Target, a bacterial GxxExxY protein: MEEKILYKDESYELVGCAYRVFNSLGYGDHERIYGNAYVIELEEKGFKFKRELCCRRFHKGKQVGKYFLDFLVKKEHHIVVELKVGREIHLRFKKQVLQYLQATGIRLGIIFLFSPSGVVFERIIL

Starting binder, a 79-residue minibinder: MYTEKEELKVQIEIKIQLLFDLAKELIKALRELKKVKNSKGNDKDKKKEIKKLQKRIFNLINNIIPIIKKIIKIIKKLQ

The site spans a helical stretch of the target, from K8 to N23, and a strand running from V119 to I125. The binder meets it with two helices and a short N-terminal loop. All structures and binding effects here come from computation rather than measurement. Each variant is compared with the parent sequence, the best design up to that point, and every change is made in the binder.

Q: What do Y2→L in the loop and L22→P in helix 1 do together?

A: They bring a large predicted loss, and the parent stays. Y2 hydrogen-bonds to target R123 and touches I125, while L22 rests against target Y19; the variant cannot be placed reliably. Leucine lacks tyrosine's hydroxyl and proline disrupts helices, so either could be responsible.

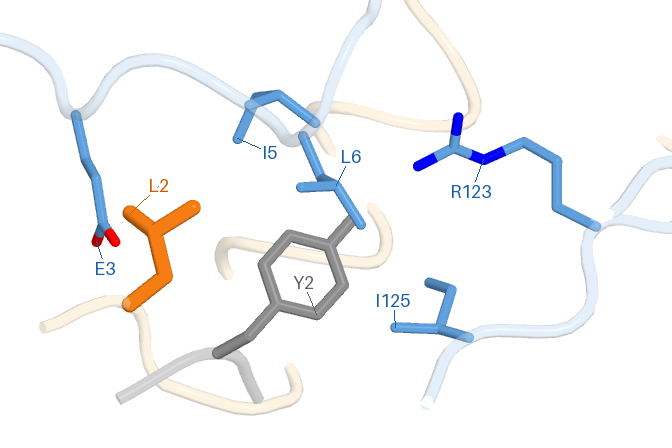
Y2→L, overlaid on the parent's pose near target I5, L6, R123 and I125, with the old side chain gray, the new one orange and target residues blue. The close-ups each come from a single predicted structure, whose polar contacts are dashed; only those that persist from model to model count as bonds in the text.

Q: How does the binder fare with E13→R and D21→L, both in helix 1?

A: Computed binding goes down, so neither is kept. E13 forms a salt bridge with target K8, and D21 hydrogen-bonds to target Y12. The variant's pose is uncertain, but arginine would bring like charges together, and leucine cannot make that hydrogen bond.

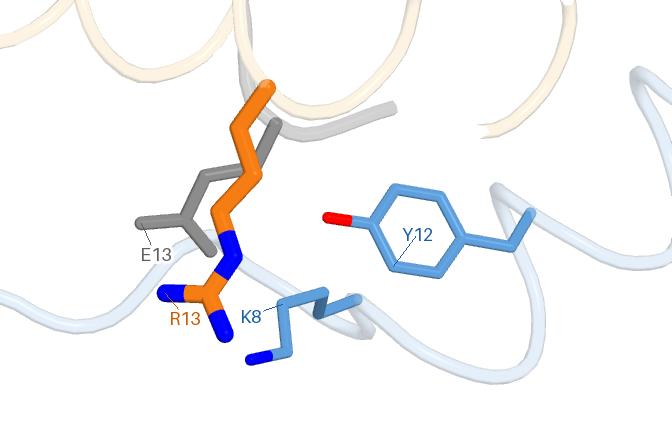
E13→R beside target K8 and Y12.

Q: What about K15→R in helix 1 with K70→Q in helix 2?

A: The pair is expected to help, and both changes enter the parent sequence. K15 lies against target F121; R15 does too, and adds a hydrogen bond to its backbone. Neither residue at position 70 holds a steady contact. Arginine's added bond is the likelier cause, though the pairing leaves that unproven.

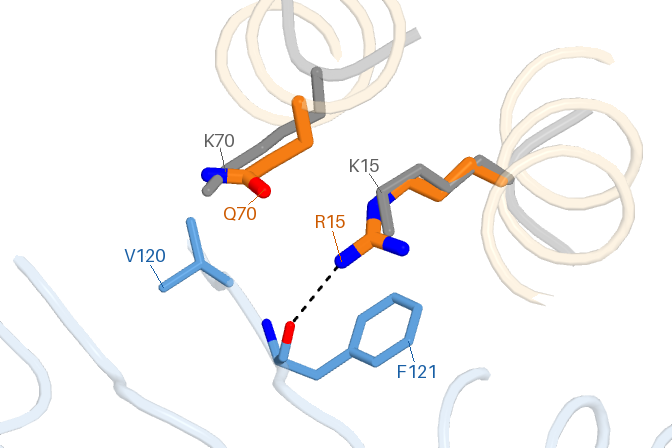
K15→R and K70→Q with target V120 and F121.

Q: What follows from E7→I and R15→Q in helix 1?

A: A predicted loss, leaving the parent in place. I7 still touches target I125 but gives up E7's salt bridge to R123. Q15 stays against target F121 without the backbone hydrogen bond. Binder Q11 gains contact with F121, while Y2 loses R123 and I125. The missing polar links probably matter.

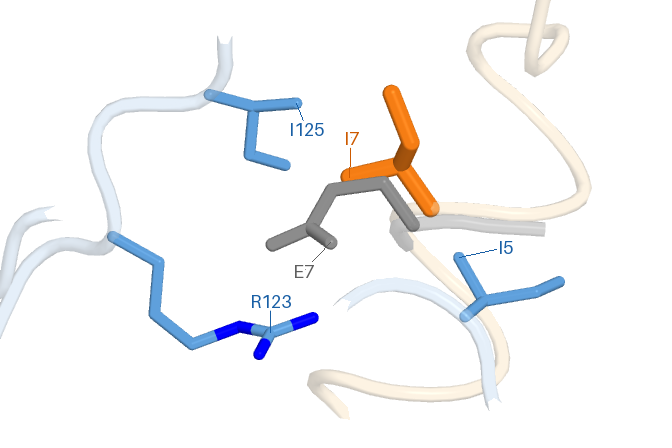
E7→I near target I5, R123 and I125.

Q: How do Q17→S and L22→V in helix 1 compare with the parent?

A: Computed binding is about unchanged, and they are not adopted. S17 touches target Y12 as Q17 does, while the shorter V22 loses steady contact with target Y19. That contact appears dispensable, unless the two changes offset each other.

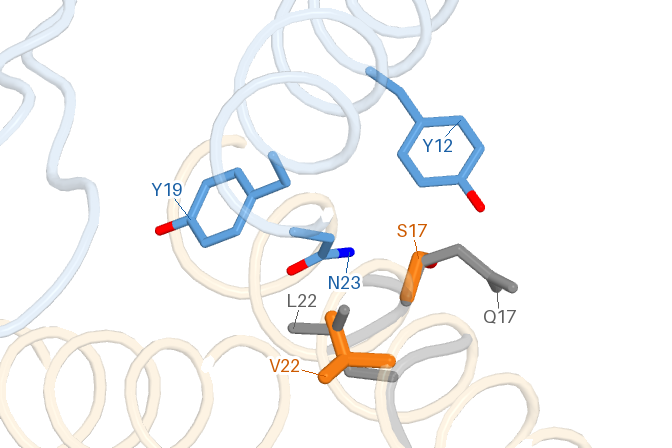
Q17→S and L22→V with target Y12, Y19 and N23.

Q: What happens with N62→D and N63→K in helix 2?

A: They are predicted to destabilize the complex greatly and are dropped. N62 only grazes target F22 and the P116–G118 loop. N63 sits against target Y19 and F22, hydrogen-bonding to N23 and the backbones of Y19 and V119. No dependable pose emerges for the variant. Losing that network is a plausible cause, but D62 may contribute.

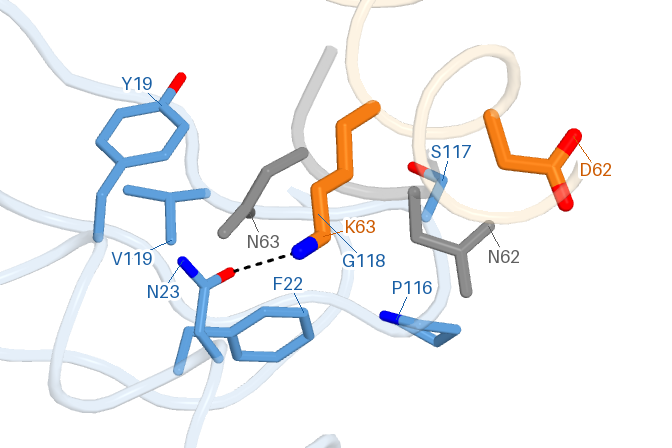
N62→D and N63→K among target Y19, F22, N23 and P116–V119.

Q: What does Y2→Q do on its own?

A: It is expected to hurt, so Y2 stays. Tyrosine lies against target E2, I5, L6 and I125 and hydrogen-bonds to R123. Glutamine trades these for a hydrogen bond to the backbone of target L6, which apparently cannot replace a broad ring with a polar tip.

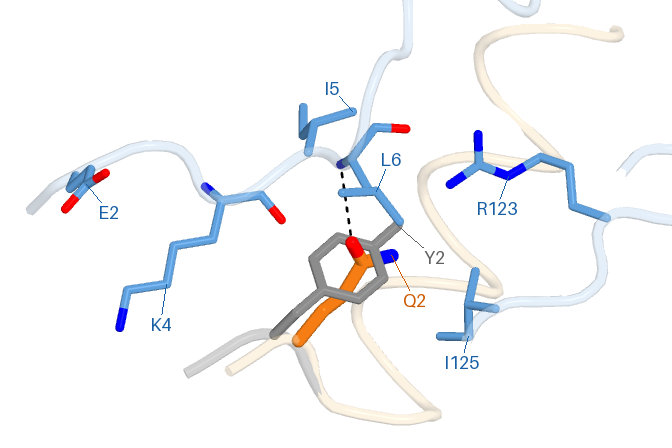
Y2→Q near target E2, I5, L6, R123 and I125.

Q: How does N63→F turn out?

A: Computed binding falls sharply, and N63 is retained. Phenylalanine touches target Y19, F22 and N23 but makes none of asparagine's hydrogen bonds, and binder N59 loses its hold on N23. Despite the aromatic neighbors, this spot seems to need a compact amide that both donates and accepts hydrogen bonds.

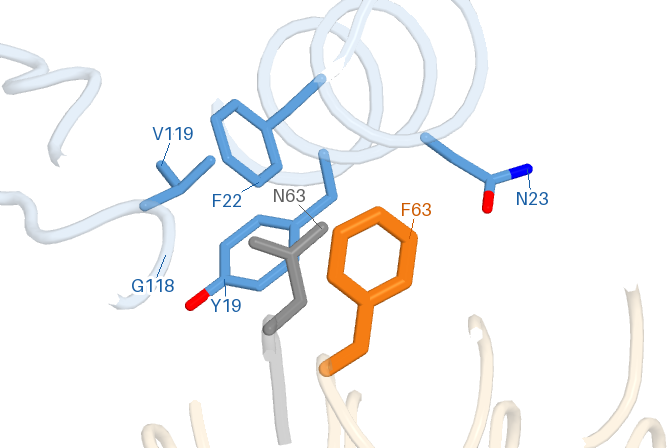
N63→F among target Y19, F22, N23, G118 and V119.

Q: What is the effect of R15→G?

A: The predicted loss is large, and the parent keeps R15. Arginine both touches target F121 and hydrogen-bonds to its backbone; with glycine, the binder's placement becomes uncertain. Glycine has no side chain for either job and may also loosen helix 1.

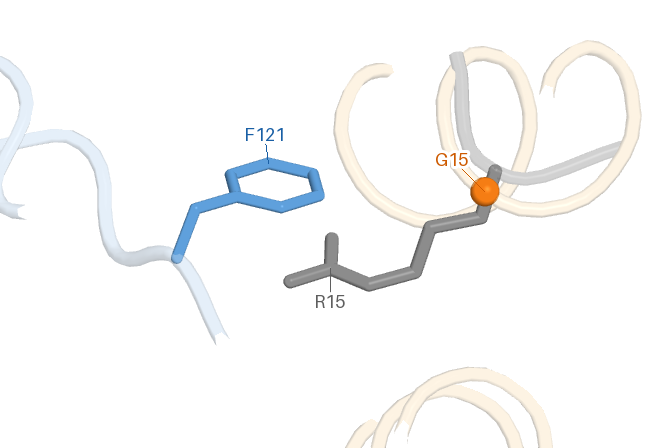
R15→G beside target F121.

Q: What comes of L18→F in helix 1?

A: It is predicted to be harmful and is discarded. Leucine contacts target Y19, whereas phenylalanine spreads across Y12, V15, G16 and Y19. Elsewhere, binder Y2 loses R123 and I125, and E7 fits less closely against R123. The bulky ring may shift the helix at the expense of those distant contacts.

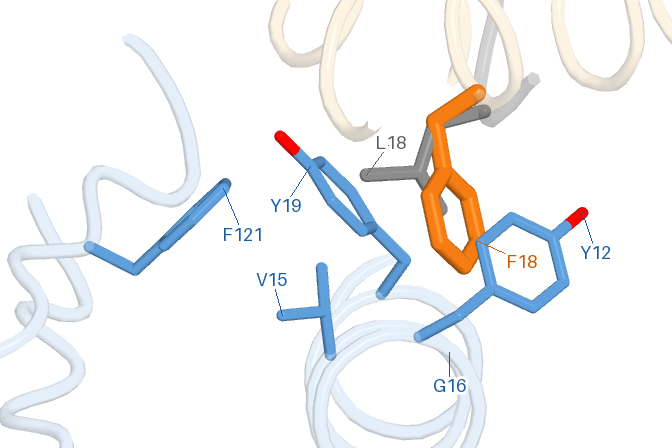
L18→F with target Y12, V15, G16, Y19 and F121.

Q: What does E7→D do?

A: Computed binding goes down, so E7 remains. Aspartate keeps the salt bridge to target R123 and the contact with I125, but no longer nestles against R123, which binder Q11 now touches. Glutamate's extra carbon probably gives a better fit, suggesting that charge alone is not enough.

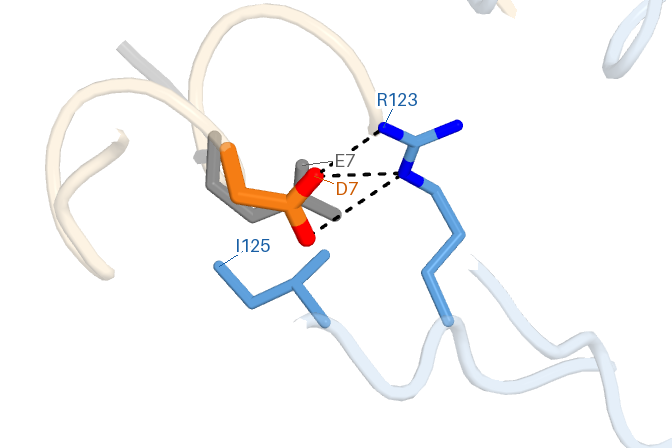
E7→D beside target R123 and I125.

Q: And E7→R?

A: This is expected to hurt badly and is rejected. The model finds no trustworthy binding arrangement. Glutamate's salt bridge is replaced by a positive charge facing target R123, so repulsion is the likely explanation.

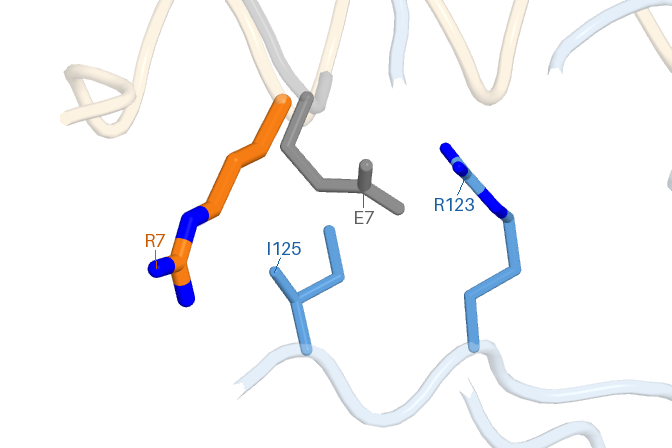
E7→R beside target R123 and I125.

Q: How does Q17→R fare?

A: It gives a predicted gain and joins the parent sequence. Arginine keeps glutamine's contact with target Y12 and adds a salt bridge to target D9. Its length and positive charge seem to reach a partner that glutamine and serine leave unused.

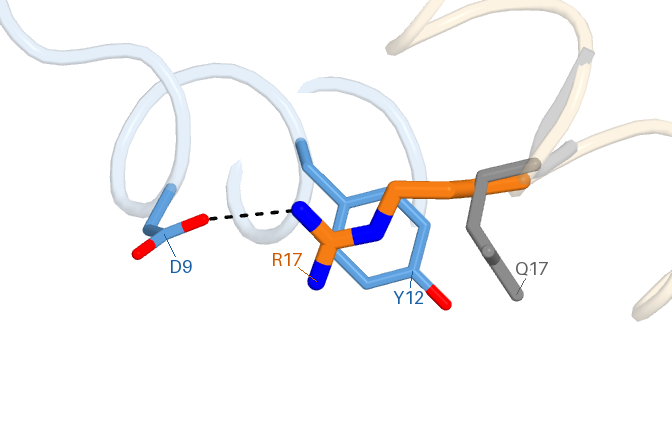
Q17→R with target D9 and Y12.

Q: What does N62→K do?

A: It is predicted to be harmless but no improvement, so the parent stands. Where asparagine only brushes the target, lysine leans on F22 and hydrogen-bonds to the backbone of P116. Binder M1 and D21 also gain contacts, but N63 loses its bond to the backbone of target Y19. These effects may cancel.

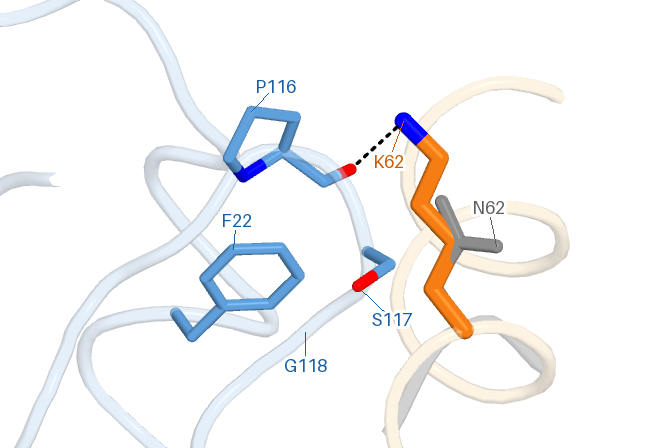
N62→K near target F22, P116, S117 and G118.

Q: What about I67→E in helix 2?

A: Computed binding hardly moves, and I67 stays. Both side chains touch target Y19, and glutamate adds a hydrogen bond to it. Binder D21 gains packing with target Y12, while I14 loses target V15. The new bond may only repay the cost of drawing a charge away from water.

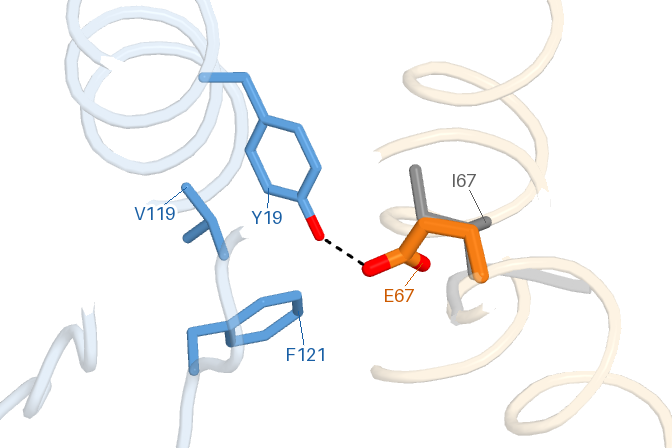
I67→E near target Y19, V119 and F121.

Q: What is the result of P66→N in helix 2?

A: It is predicted to stabilize the complex and is carried forward. Proline just skims target S117; asparagine hydrogen-bonds to the backbone of V119. Binder Q70 now bonds to that backbone too, and K55 to that of target L25. Binder I14 moves from target V15 to F121, and N63 loses its bond to Y19's backbone. Removing proline may let helix 2 settle better along the site.

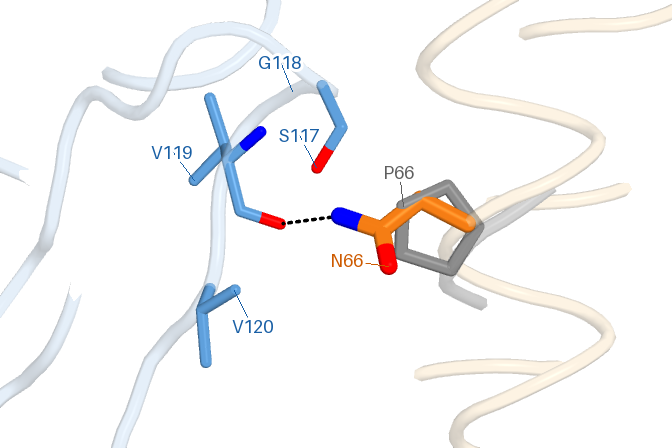
P66→N beside target S117, G118, V119 and V120.

Q: How do L18→I and N62→K perform together?

A: Computed binding goes up, and both are kept. I18 touches target Y12, V15 and Y19, as L18 does in this parent. K62 again trades a glancing contact for packing with target F22 and a bond to P116's backbone, and binder I14 regains target V15. N62→K alone was neutral in an earlier parent, so the gain could come from isoleucine's shape, the new background or the combination.

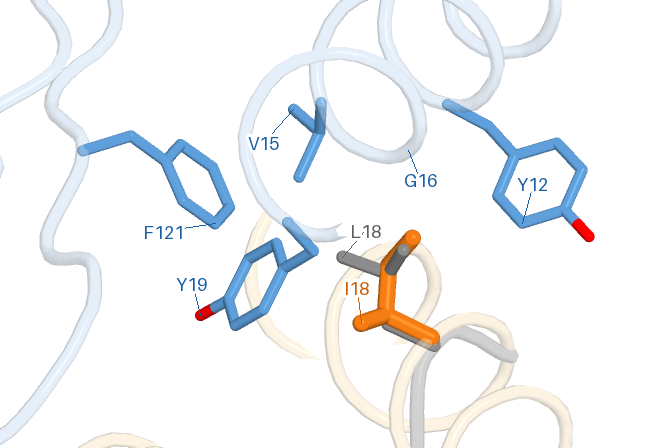
L18→I with target Y12, V15, G16, Y19 and F121.

That variant is the best overall. It carries K15→R, Q17→R, L18→I, N62→K, P66→N and K70→Q, with a large predicted gain over the start and a confidently modelled interface.

Final sequence: MYTEKEELKVQIEIRIRILFDLAKELIKALRELKKVKNSKGNDKDKKKEIKKLQKRIFNLIKNIINIIKQIIKIIKKLQ

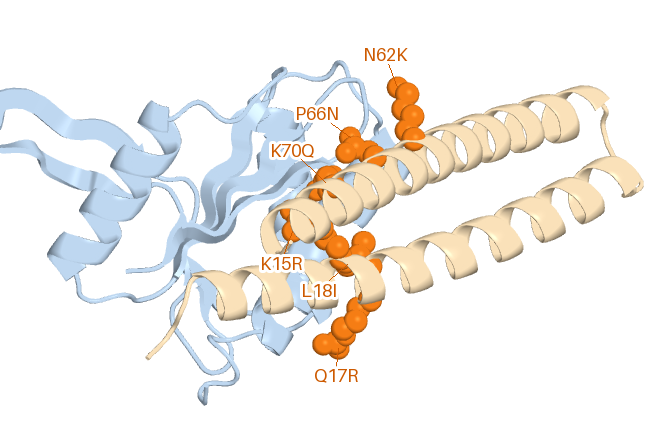
The final complex, with the target pale blue, the binder pale orange and side chains that differ from the start as orange spheres.

The predictions favor a binder that covers the target's Y12, V15 and Y19 with medium-sized aliphatic side chains, such as isoleucine at binder positions 14 and 18, and surrounds them with matched polar partners. On helix 1, these are E7 for target R123, R17 for target D9 and R15 for the ring and backbone of target F121. Binder E13 and D21, facing target K8 and Y12, look worth keeping, though they were changed only together. In the loop, position 2 favors tyrosine.

On helix 2, the predictions favor asparagine at 63, bonding to target N23 and V119, and at 66, which bonds to target S117 in the final model. Binder N59, K62 and Q70 add backbone hydrogen bonds, with unproven individual value, while position 67 tolerates isoleucine or glutamate. They disfavor a shorter or positive side chain at 7, glycine at 15, phenylalanine at 18 or 63, and proline at 66 and probably at 22.